Researcher: The target is the tail assembly chaperone: MMKIPEDPWIVLAAERWIDLSRERRADPTNPEAGDAEEIAYAEALDGAFAMEGLPLHQQGPLKKYGTREEQDRILMRVMMTAVELALDMGEGKNGG

The starting minibinder is: MTKKEILEEIKKIIEENGLDNVKIKKQFLELVDRMAEDAGKKSFDEFSAELVASMLEIVRGAPTEDKRDVNSLVLAIADLLRESR

Computed backbone of the complex, before any changes:
């Protein structure tokens, strides 16, 4: 269990990043992995940005949610959550 | 695995990862060297926490376009740490 609960959309994005990271390592010979992974990572983050309420700014074909600073703060939350989940850091005290 | 064996595996992960940014790869490799100097003085939990905190600082400083790739590298290292406990 995590020290401080995160919002569900942060946890969801973190879980997808963990899954994608493990899939990349399990199948390093997949020639499509780089492009498909990039799209999947972007989609996981866009969901979190949207749920955090960042305004959508489209510049041509690219979606831009909020400012870089706003994105970086959310990204850091996703990454911290992903590392904590990957290390299984929240479970050590449930029984005792 | 010993902490030194873990650091050697981390070095391989860093060098084999698809991250294109040579400067960031160098930051990770320098981190590995720093951790190796003090590894014997730390418990596994202290070693892991310091390593994770240091890697996340590298991610914080990375350009936005690199953060996804850098995070993938961090997650590979986190999985190794989990498997090595």
């Amino acid at each position: 269990m995590m020290k401080i609960p995160e919002d569900p959309w942060i946890v969801l994005a973190a879980e997808r990043w963990i899954d994608l990271s493990r899939e990349r390592r399990a199948d390093p010979t997949n020639p499509e992995a780089g492009d498909a992974e990039e799209i999947a990572y972007a989609e996981a983050l866009d969901g979190a940005f949207a749920m955090e309420g960042l305004p959508l700014h489209q510049q041509g074909p690219l979606k831009k949610y909020g400012t870089r600073e706003e994105q970086d703060r959310i990204l850091m939350r996703v990454m911290m959550t992903a590392v904590e989940l990957a290390l299984d850091m929240g479970e050590g005290k449930n029984g005792g | 695995m010993t902490k030194k064996e873990i650091l050697e595996e981390i070095k391989k992960i860093i060098e084999e990862n698809g991250l294109d940014n040579v400067k960031i790869k160098k930051q990770f490799l320098e981190l590995v060297d720093r951790m190796a100097e003090d590894a014997g003085k730390k418990s596994f939990d202290e070693f892991s926490a310091e390593l994770v905190a240091s890697m996340l600082e590298i991610v914080r400083g990375a350009p936005t376009e690199d953060k996804r790739d850098v995070n993938s590298l961090v997650l590979a290292i986190a999985d190794l740490l989990r498997e090595s406990r």

Modeller: All structures and binding effects discussed here are computed, not measured.

Researcher: What does S48A/S72D do, in binder helices 3 and 4?

Modeller: Predicted binding is essentially unchanged, so the starting sequence remains the working design. Binder position 48 has no lasting contact as serine or alanine. Binder S72 grazes target S21, while D72 hydrogen-bonds to target W17, without a net gain for the pair.

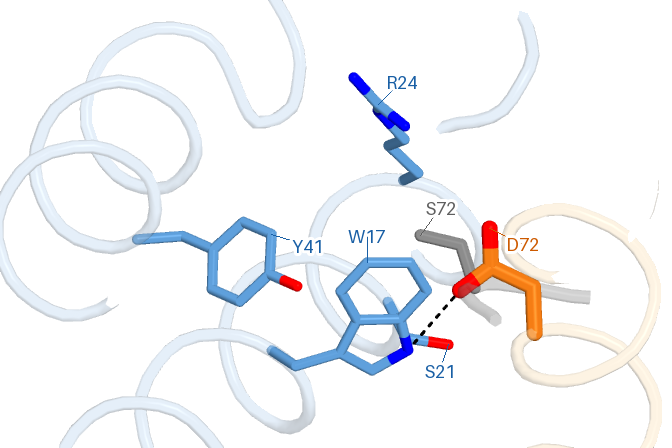
S72D is shown with the old side chain gray, the new one orange, and target W17, S21, R24 and Y41 blue. Throughout, dashed lines are the polar contacts of just the one model drawn; the text follows the consensus of the predictions, so the two can differ.

Researcher: And S48A/A53Y, both in helix 3?

Modeller: That is predicted to weaken binding greatly and is set aside. Neither original residue keeps in touch with the target, and the candidate cannot be placed reliably, so contacts don't explain the loss.

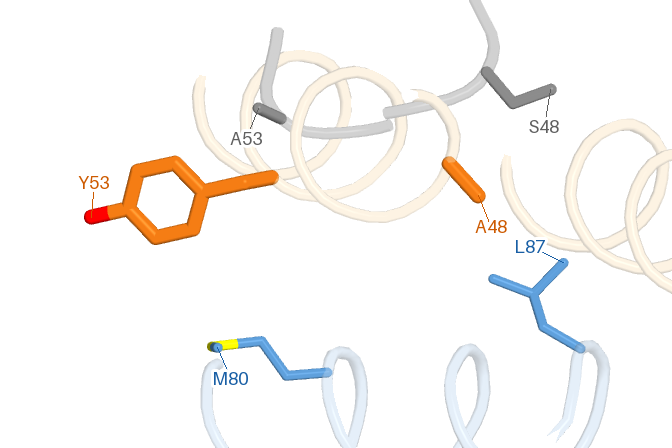
S48A/A53Y is shown with target M80 and L87.

Researcher: How does K67N/R82Y fare, in helix 4?

Modeller: It is computed to be highly unfavorable, and the starting sequence stays. Binder K67 rests against target D72, and binder R82 against target L87, close to the like charge of target R22. Removing that repulsion might seem helpful, but the candidate has no dependable binding arrangement. Losing a positive side chain beside an aspartate could matter, as could exchanging flexible arginine for a rigid ring.

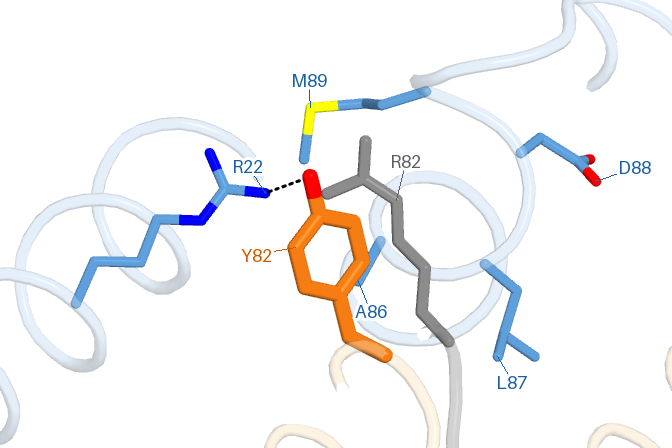
R82Y is shown with target R22, A86, L87, D88 and M89.

Researcher: What about A53Y/S72D?

Modeller: This pair is predicted to strengthen binding and becomes the working design. Where alanine has no stable partner, binder Y53 lies against target E84 and M89 and hydrogen-bonds to E84. Binder D72 turns a glancing contact with target S21 into a hydrogen bond. Tyrosine's reach and aspartate's ability to accept hydrogen bonds plausibly help, but neither change gives a gain alongside S48A, so neither earns the credit alone.

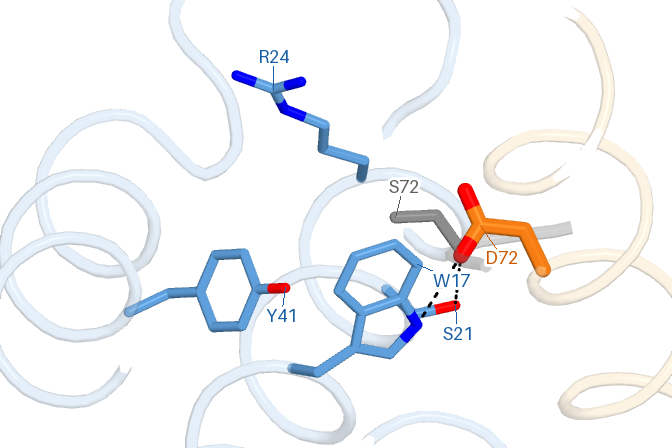
S72D appears beside target W17, S21, R24 and Y41.

Researcher: On that background, what comes of R68D/A78S/L81Y, all in helix 4?

Modeller: Binding is predicted to weaken sharply, so the changes are dropped. In the working design, binder R68 leans on target W17 and forms a salt bridge with target E38, despite the positive target R24 nearby. Binder A78 and L81 both meet target L87. The candidate's position is uncertain, but aspartate would offer E38 a like charge, while serine and tyrosine would bring hydroxyl groups to a nonpolar contact.

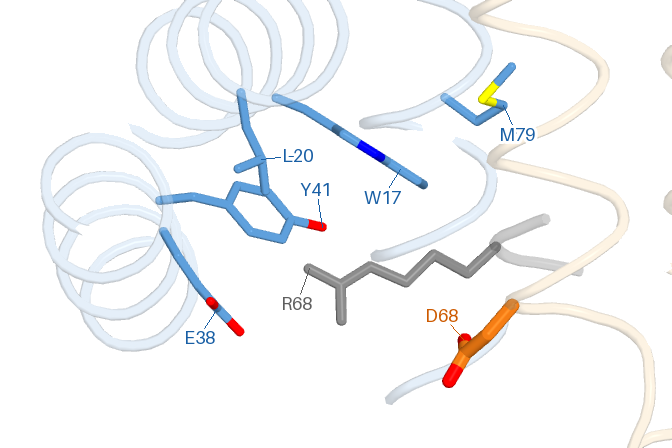
R68D is drawn with target W17, L20, E38, Y41 and M79.

Researcher: What happens with Y53R/A76G, in helices 3 and 4?

Modeller: The pair is computed to be unfavorable and is not kept. Binder R53 holds none of tyrosine's contacts with target E84 and M89, and G76 only brushes target R25, where alanine sits against it. Elsewhere, binder L56 and V59 lose target M76, and binder R68 loses its packing with target W17. The interface seems to loosen broadly, perhaps through loss of the ring, glycine's tendency to destabilize helices, or both.

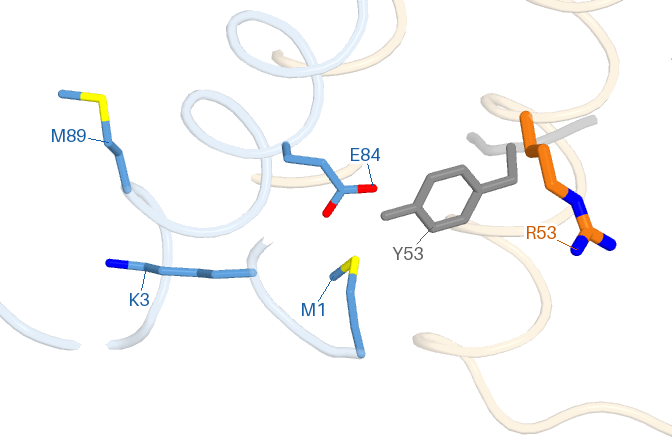
Y53R is shown with target M1, K3, E84 and M89.

Researcher: Suppose helix 4 takes three asparagines, R68N/A78N/D79N.

Modeller: That is predicted to weaken binding substantially, leaving the working design as it is. Binder D79 forms salt bridges with target R22 and R25, binder R68 with target E38, and binder A78 touches target L87. No trustworthy complex emerges for the candidate. Neutral asparagine cannot replace either charge and is polar beside leucine, so any of the three could contribute.

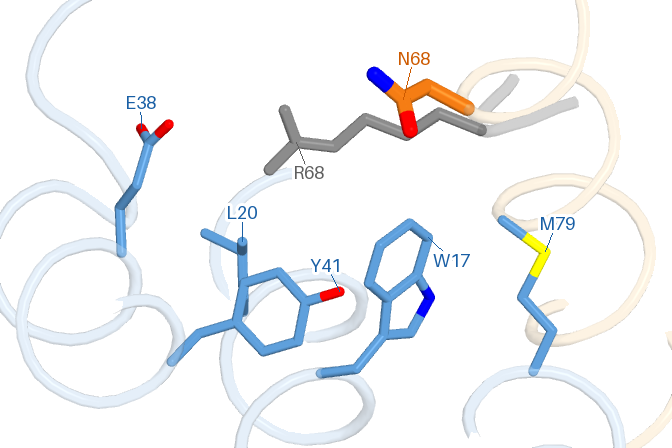
R68N is laid onto the earlier design's pose, with target W17, L20, E38, Y41 and M79.

Researcher: And S48A/V70F/A76L, across helices 3 and 4?

Modeller: It is predicted to strengthen binding greatly, and all three changes join the working design. Binder A48 settles against target L87, which serine only skims. Binder L76 keeps alanine's contact with target R25, possibly covering more of the arginine's hydrocarbon stem. Binder position 70 has no persistent target partner as either valine or phenylalanine.

The surrounding packing shifts too. Binder Y53 gains target M80 and V83, and binder A78 gains V83, while binder V52, V59 and L75 lose target L87, M76 and V83, respectively. A better overall nonpolar fit is a reasonable inference, though no single change can be credited.

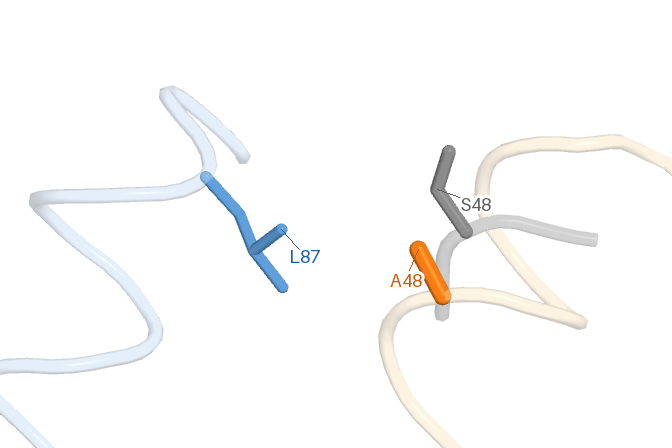
S48A is shown beside target L87.

Researcher: From there, what does Y53R/L75F do?

Modeller: The computed effect is strongly unfavorable, and neither change is retained. Binder Y53 spans target M80, V83 and E84 and hydrogen-bonds to E84, while binder L75, in helix 4, nestles among target W17, I18 and S21. The candidate cannot be positioned with confidence. Arginine may cover the nonpolar patch poorly, and phenylalanine may be too broad for leucine's place.

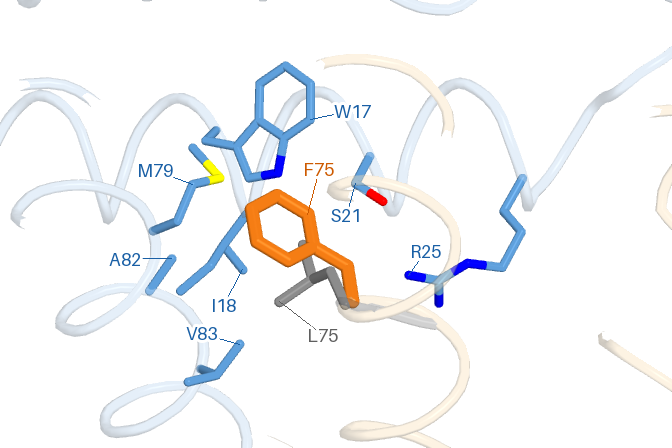
L75F is overlaid on the earlier design's pose, with target residues including W17, I18, S21 and V83.

Researcher: How about D72I/R82G, in helix 4?

Modeller: Binding is predicted to weaken markedly, so the working design stands. Binder I72 still touches target W17 but lacks aspartate's hydrogen bond to target S21. Where binder R82 lies along target L87 and D88, glycine makes only faint contact with A86, L87 and G90. Binder A48 and A78 also lose target L87, and binder A49 loses target M89. Any relief from repulsion with target R22 appears to be outweighed by these losses.

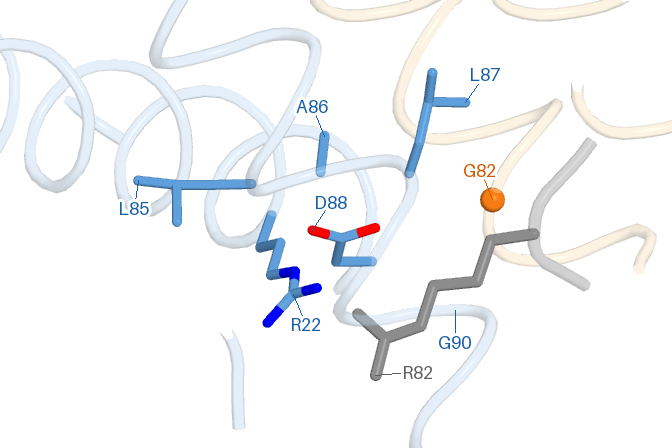
R82G is drawn with target R22, L85, A86, L87, D88 and G90.

Researcher: What follows from N71K/R85I, in helix 4 and the terminal loop?

Modeller: This candidate is computed to be very unfavorable and is discarded. Binder N71 sits against target M79. Binder R85 hydrogen-bonds to the backbone of target L87 and touches target K93 despite their like charges. The new contacts are too uncertain to describe, but isoleucine's side chain cannot donate that hydrogen bond, and lysine may put a charge in a poorly suited spot.

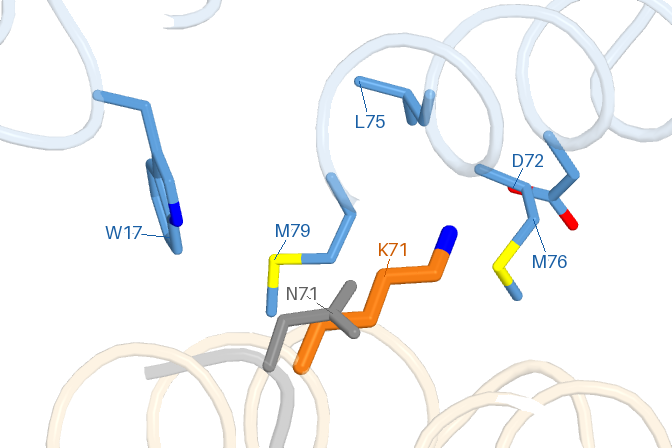
N71K is shown with target W17, D72, L75, M76 and M79.

Researcher: And two aromatic rings in helix 4, R68Y/L81F?

Modeller: They are predicted to weaken binding by a wide margin and are not carried forward. Binder Y68 meets target L75, giving up arginine's packing with target W17 and its salt bridge to E38. Binder F81 scarcely reaches target L87, which leucine contacts steadily. Binder A48, A49 and L56 also lose target L87, M89 and M76, respectively. Shape and charge seem to matter more here than added bulk.

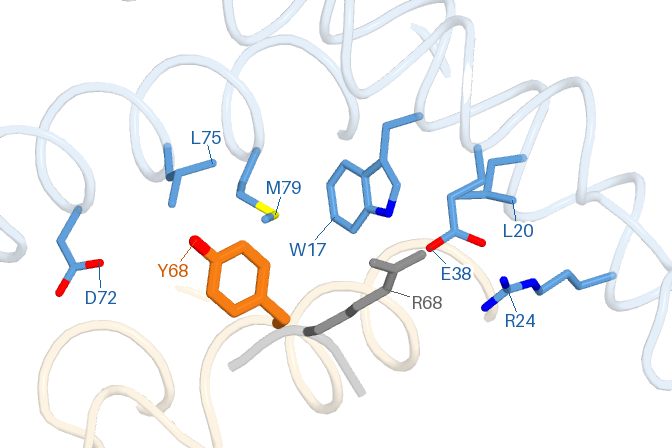
R68Y appears with target residues including W17, R24, E38 and L75.

Researcher: What is the effect of A48I/D72M/R85W?

Modeller: It is computed to be heavily unfavorable, so nothing changes in the working design. The original binder residues supply A48's contact with target L87, D72's contacts with target W17 and S21, and R85's hydrogen bond to the L87 backbone. Without a reliable model of the new complex, the cause is open. Branched isoleucine might crowd L87, and methionine and tryptophan might fail to preserve the hydrogen bonds.

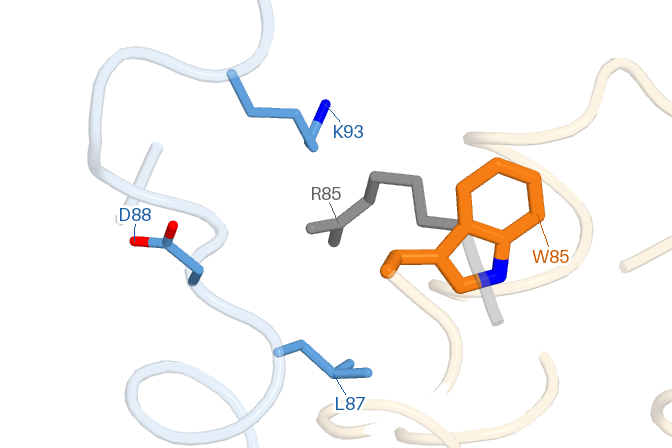
R85W is superimposed on the earlier design's pose, with target L87, D88 and K93.

Researcher: How does Y53R/E57S compare, in helix 3?

Modeller: It is predicted to weaken binding greatly and is left behind. Binder R53 keeps target M80 but loses V83 and E84, with no salt bridge to E84 despite the opposite charges. Binder E57 only grazes target M76, and serine has no lasting partner. Binder D72 gains a hydrogen bond to target W17, while binder A49 loses target M89. The lost tyrosine contacts are a plausible cause, although serine could also make the helix less stable.

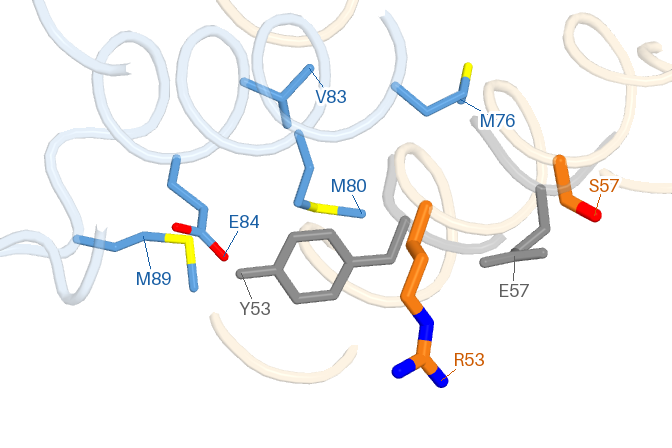
Y53R/E57S is shown with target M76, M80, V83, E84 and M89.

Researcher: What about L76F/A78V, in helix 4?

Modeller: The pair is computed to be far less favorable than the working design, which stays. Binder L76 rests on target R25, and binder A78 fits against target V83 and L87. Both replacements are larger and still nonpolar, yet the candidate finds no convincing placement. Position 78 may have little spare room, and valine suits a helix less well than alanine, but the phenylalanine could equally be responsible.

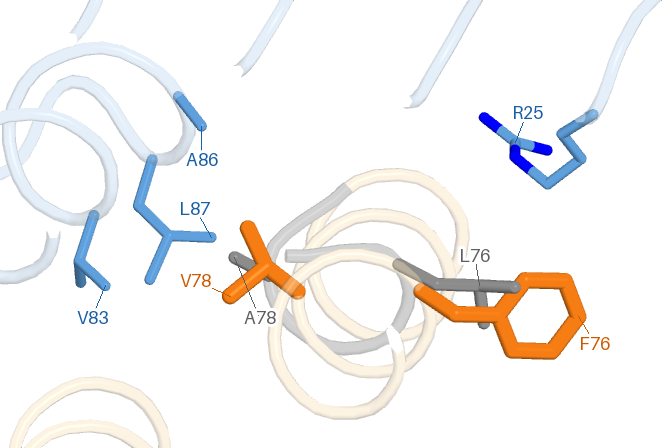
L76F/A78V is drawn with target R25, V83, A86 and L87.

Researcher: And Y53A/R68K?

Modeller: That is predicted to weaken binding, so it is not adopted. Binder A53 retains target M80 but gives up tyrosine's contacts with V83 and E84. Binder K68 keeps the positive charge yet holds neither target W17 nor E38. This suggests that arginine's reach and flat guanidinium group matter beyond charge, though the two changes cannot be separated.

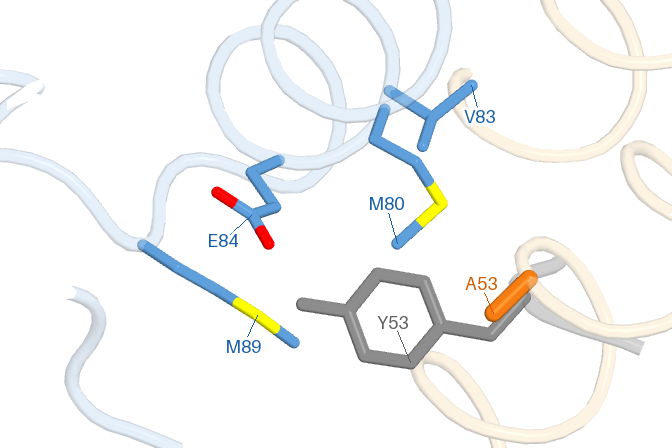
Y53A is shown with target M80, V83, E84 and M89.

Researcher: What does N71V/L75Y do, in helix 4?

Modeller: Binding is predicted to weaken severely, and the working design is kept. Binder N71 adjoins target M79, and binder L75 meets target W17, I18 and S21. Where their replacements would sit is unresolved. Tyrosine may be too large for leucine's site, as phenylalanine may be, but each comes with another change, and branched valine could also disturb the fit.

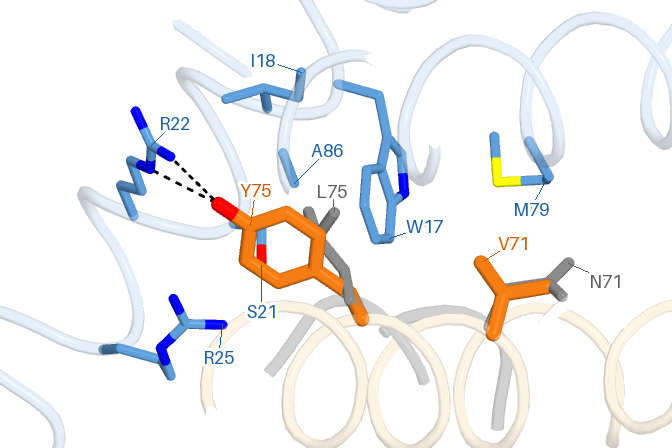
N71V/L75Y appears with target residues including W17, I18, S21 and M79.

Researcher: Which design comes out best overall?

Modeller: The one carrying S48A/A53Y/V70F/S72D/A76L, which is predicted to bind much more strongly than the start and has a confidently modelled interface. Its sequence is: MTKKEILEEIKKIIEENGLDNVKIKKQFLELVDRMAEDAGKKSFDEFAAELVYSMLEIVRGAPTEDKRDFNDLVLLIADLLRESR

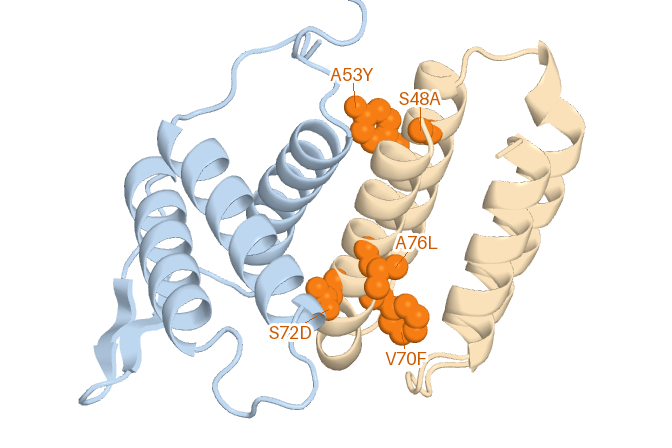
The whole final complex is shown with the target pale blue, the binder pale orange, and side chains that differ from the start as orange spheres.

Researcher: What does this target want from a binder?

Modeller: The predictions favor close nonpolar packing from binder helices 3 and 4, supported by specific polar contacts. On helix 3, that means small alanines at 48 and 49 against target L87 and M89, with binder V52 and L56 covering the patch formed by target M76, M79, M80 and V83. Tyrosine at binder position 53 adds both packing and a hydrogen bond to target E84.

On helix 4, they favor leucine at 75 against target W17, I18 and S21, leucines at 76 and 81 against target R25 and L87, respectively, and a small alanine at 78 beside target V83 and L87. Binder R68 pairs with target E38, binder D79 with target R22 and R25, and binder D72 hydrogen-bonds to target S21. Binder N71 meets target M79, while binder R82 and R85 hold the region around target L87. Binder F70 is carried along with no evident interface role.

The predictions disfavor candidates that remove those salt bridges or hydrogen bonds, replace binder Y53 or R68, put glycine at 76 or 82, enlarge A78, or swap the leucines at 75, 76 and 81 for aromatic rings. Because every candidate combines changes, these preferences at individual positions remain inferences.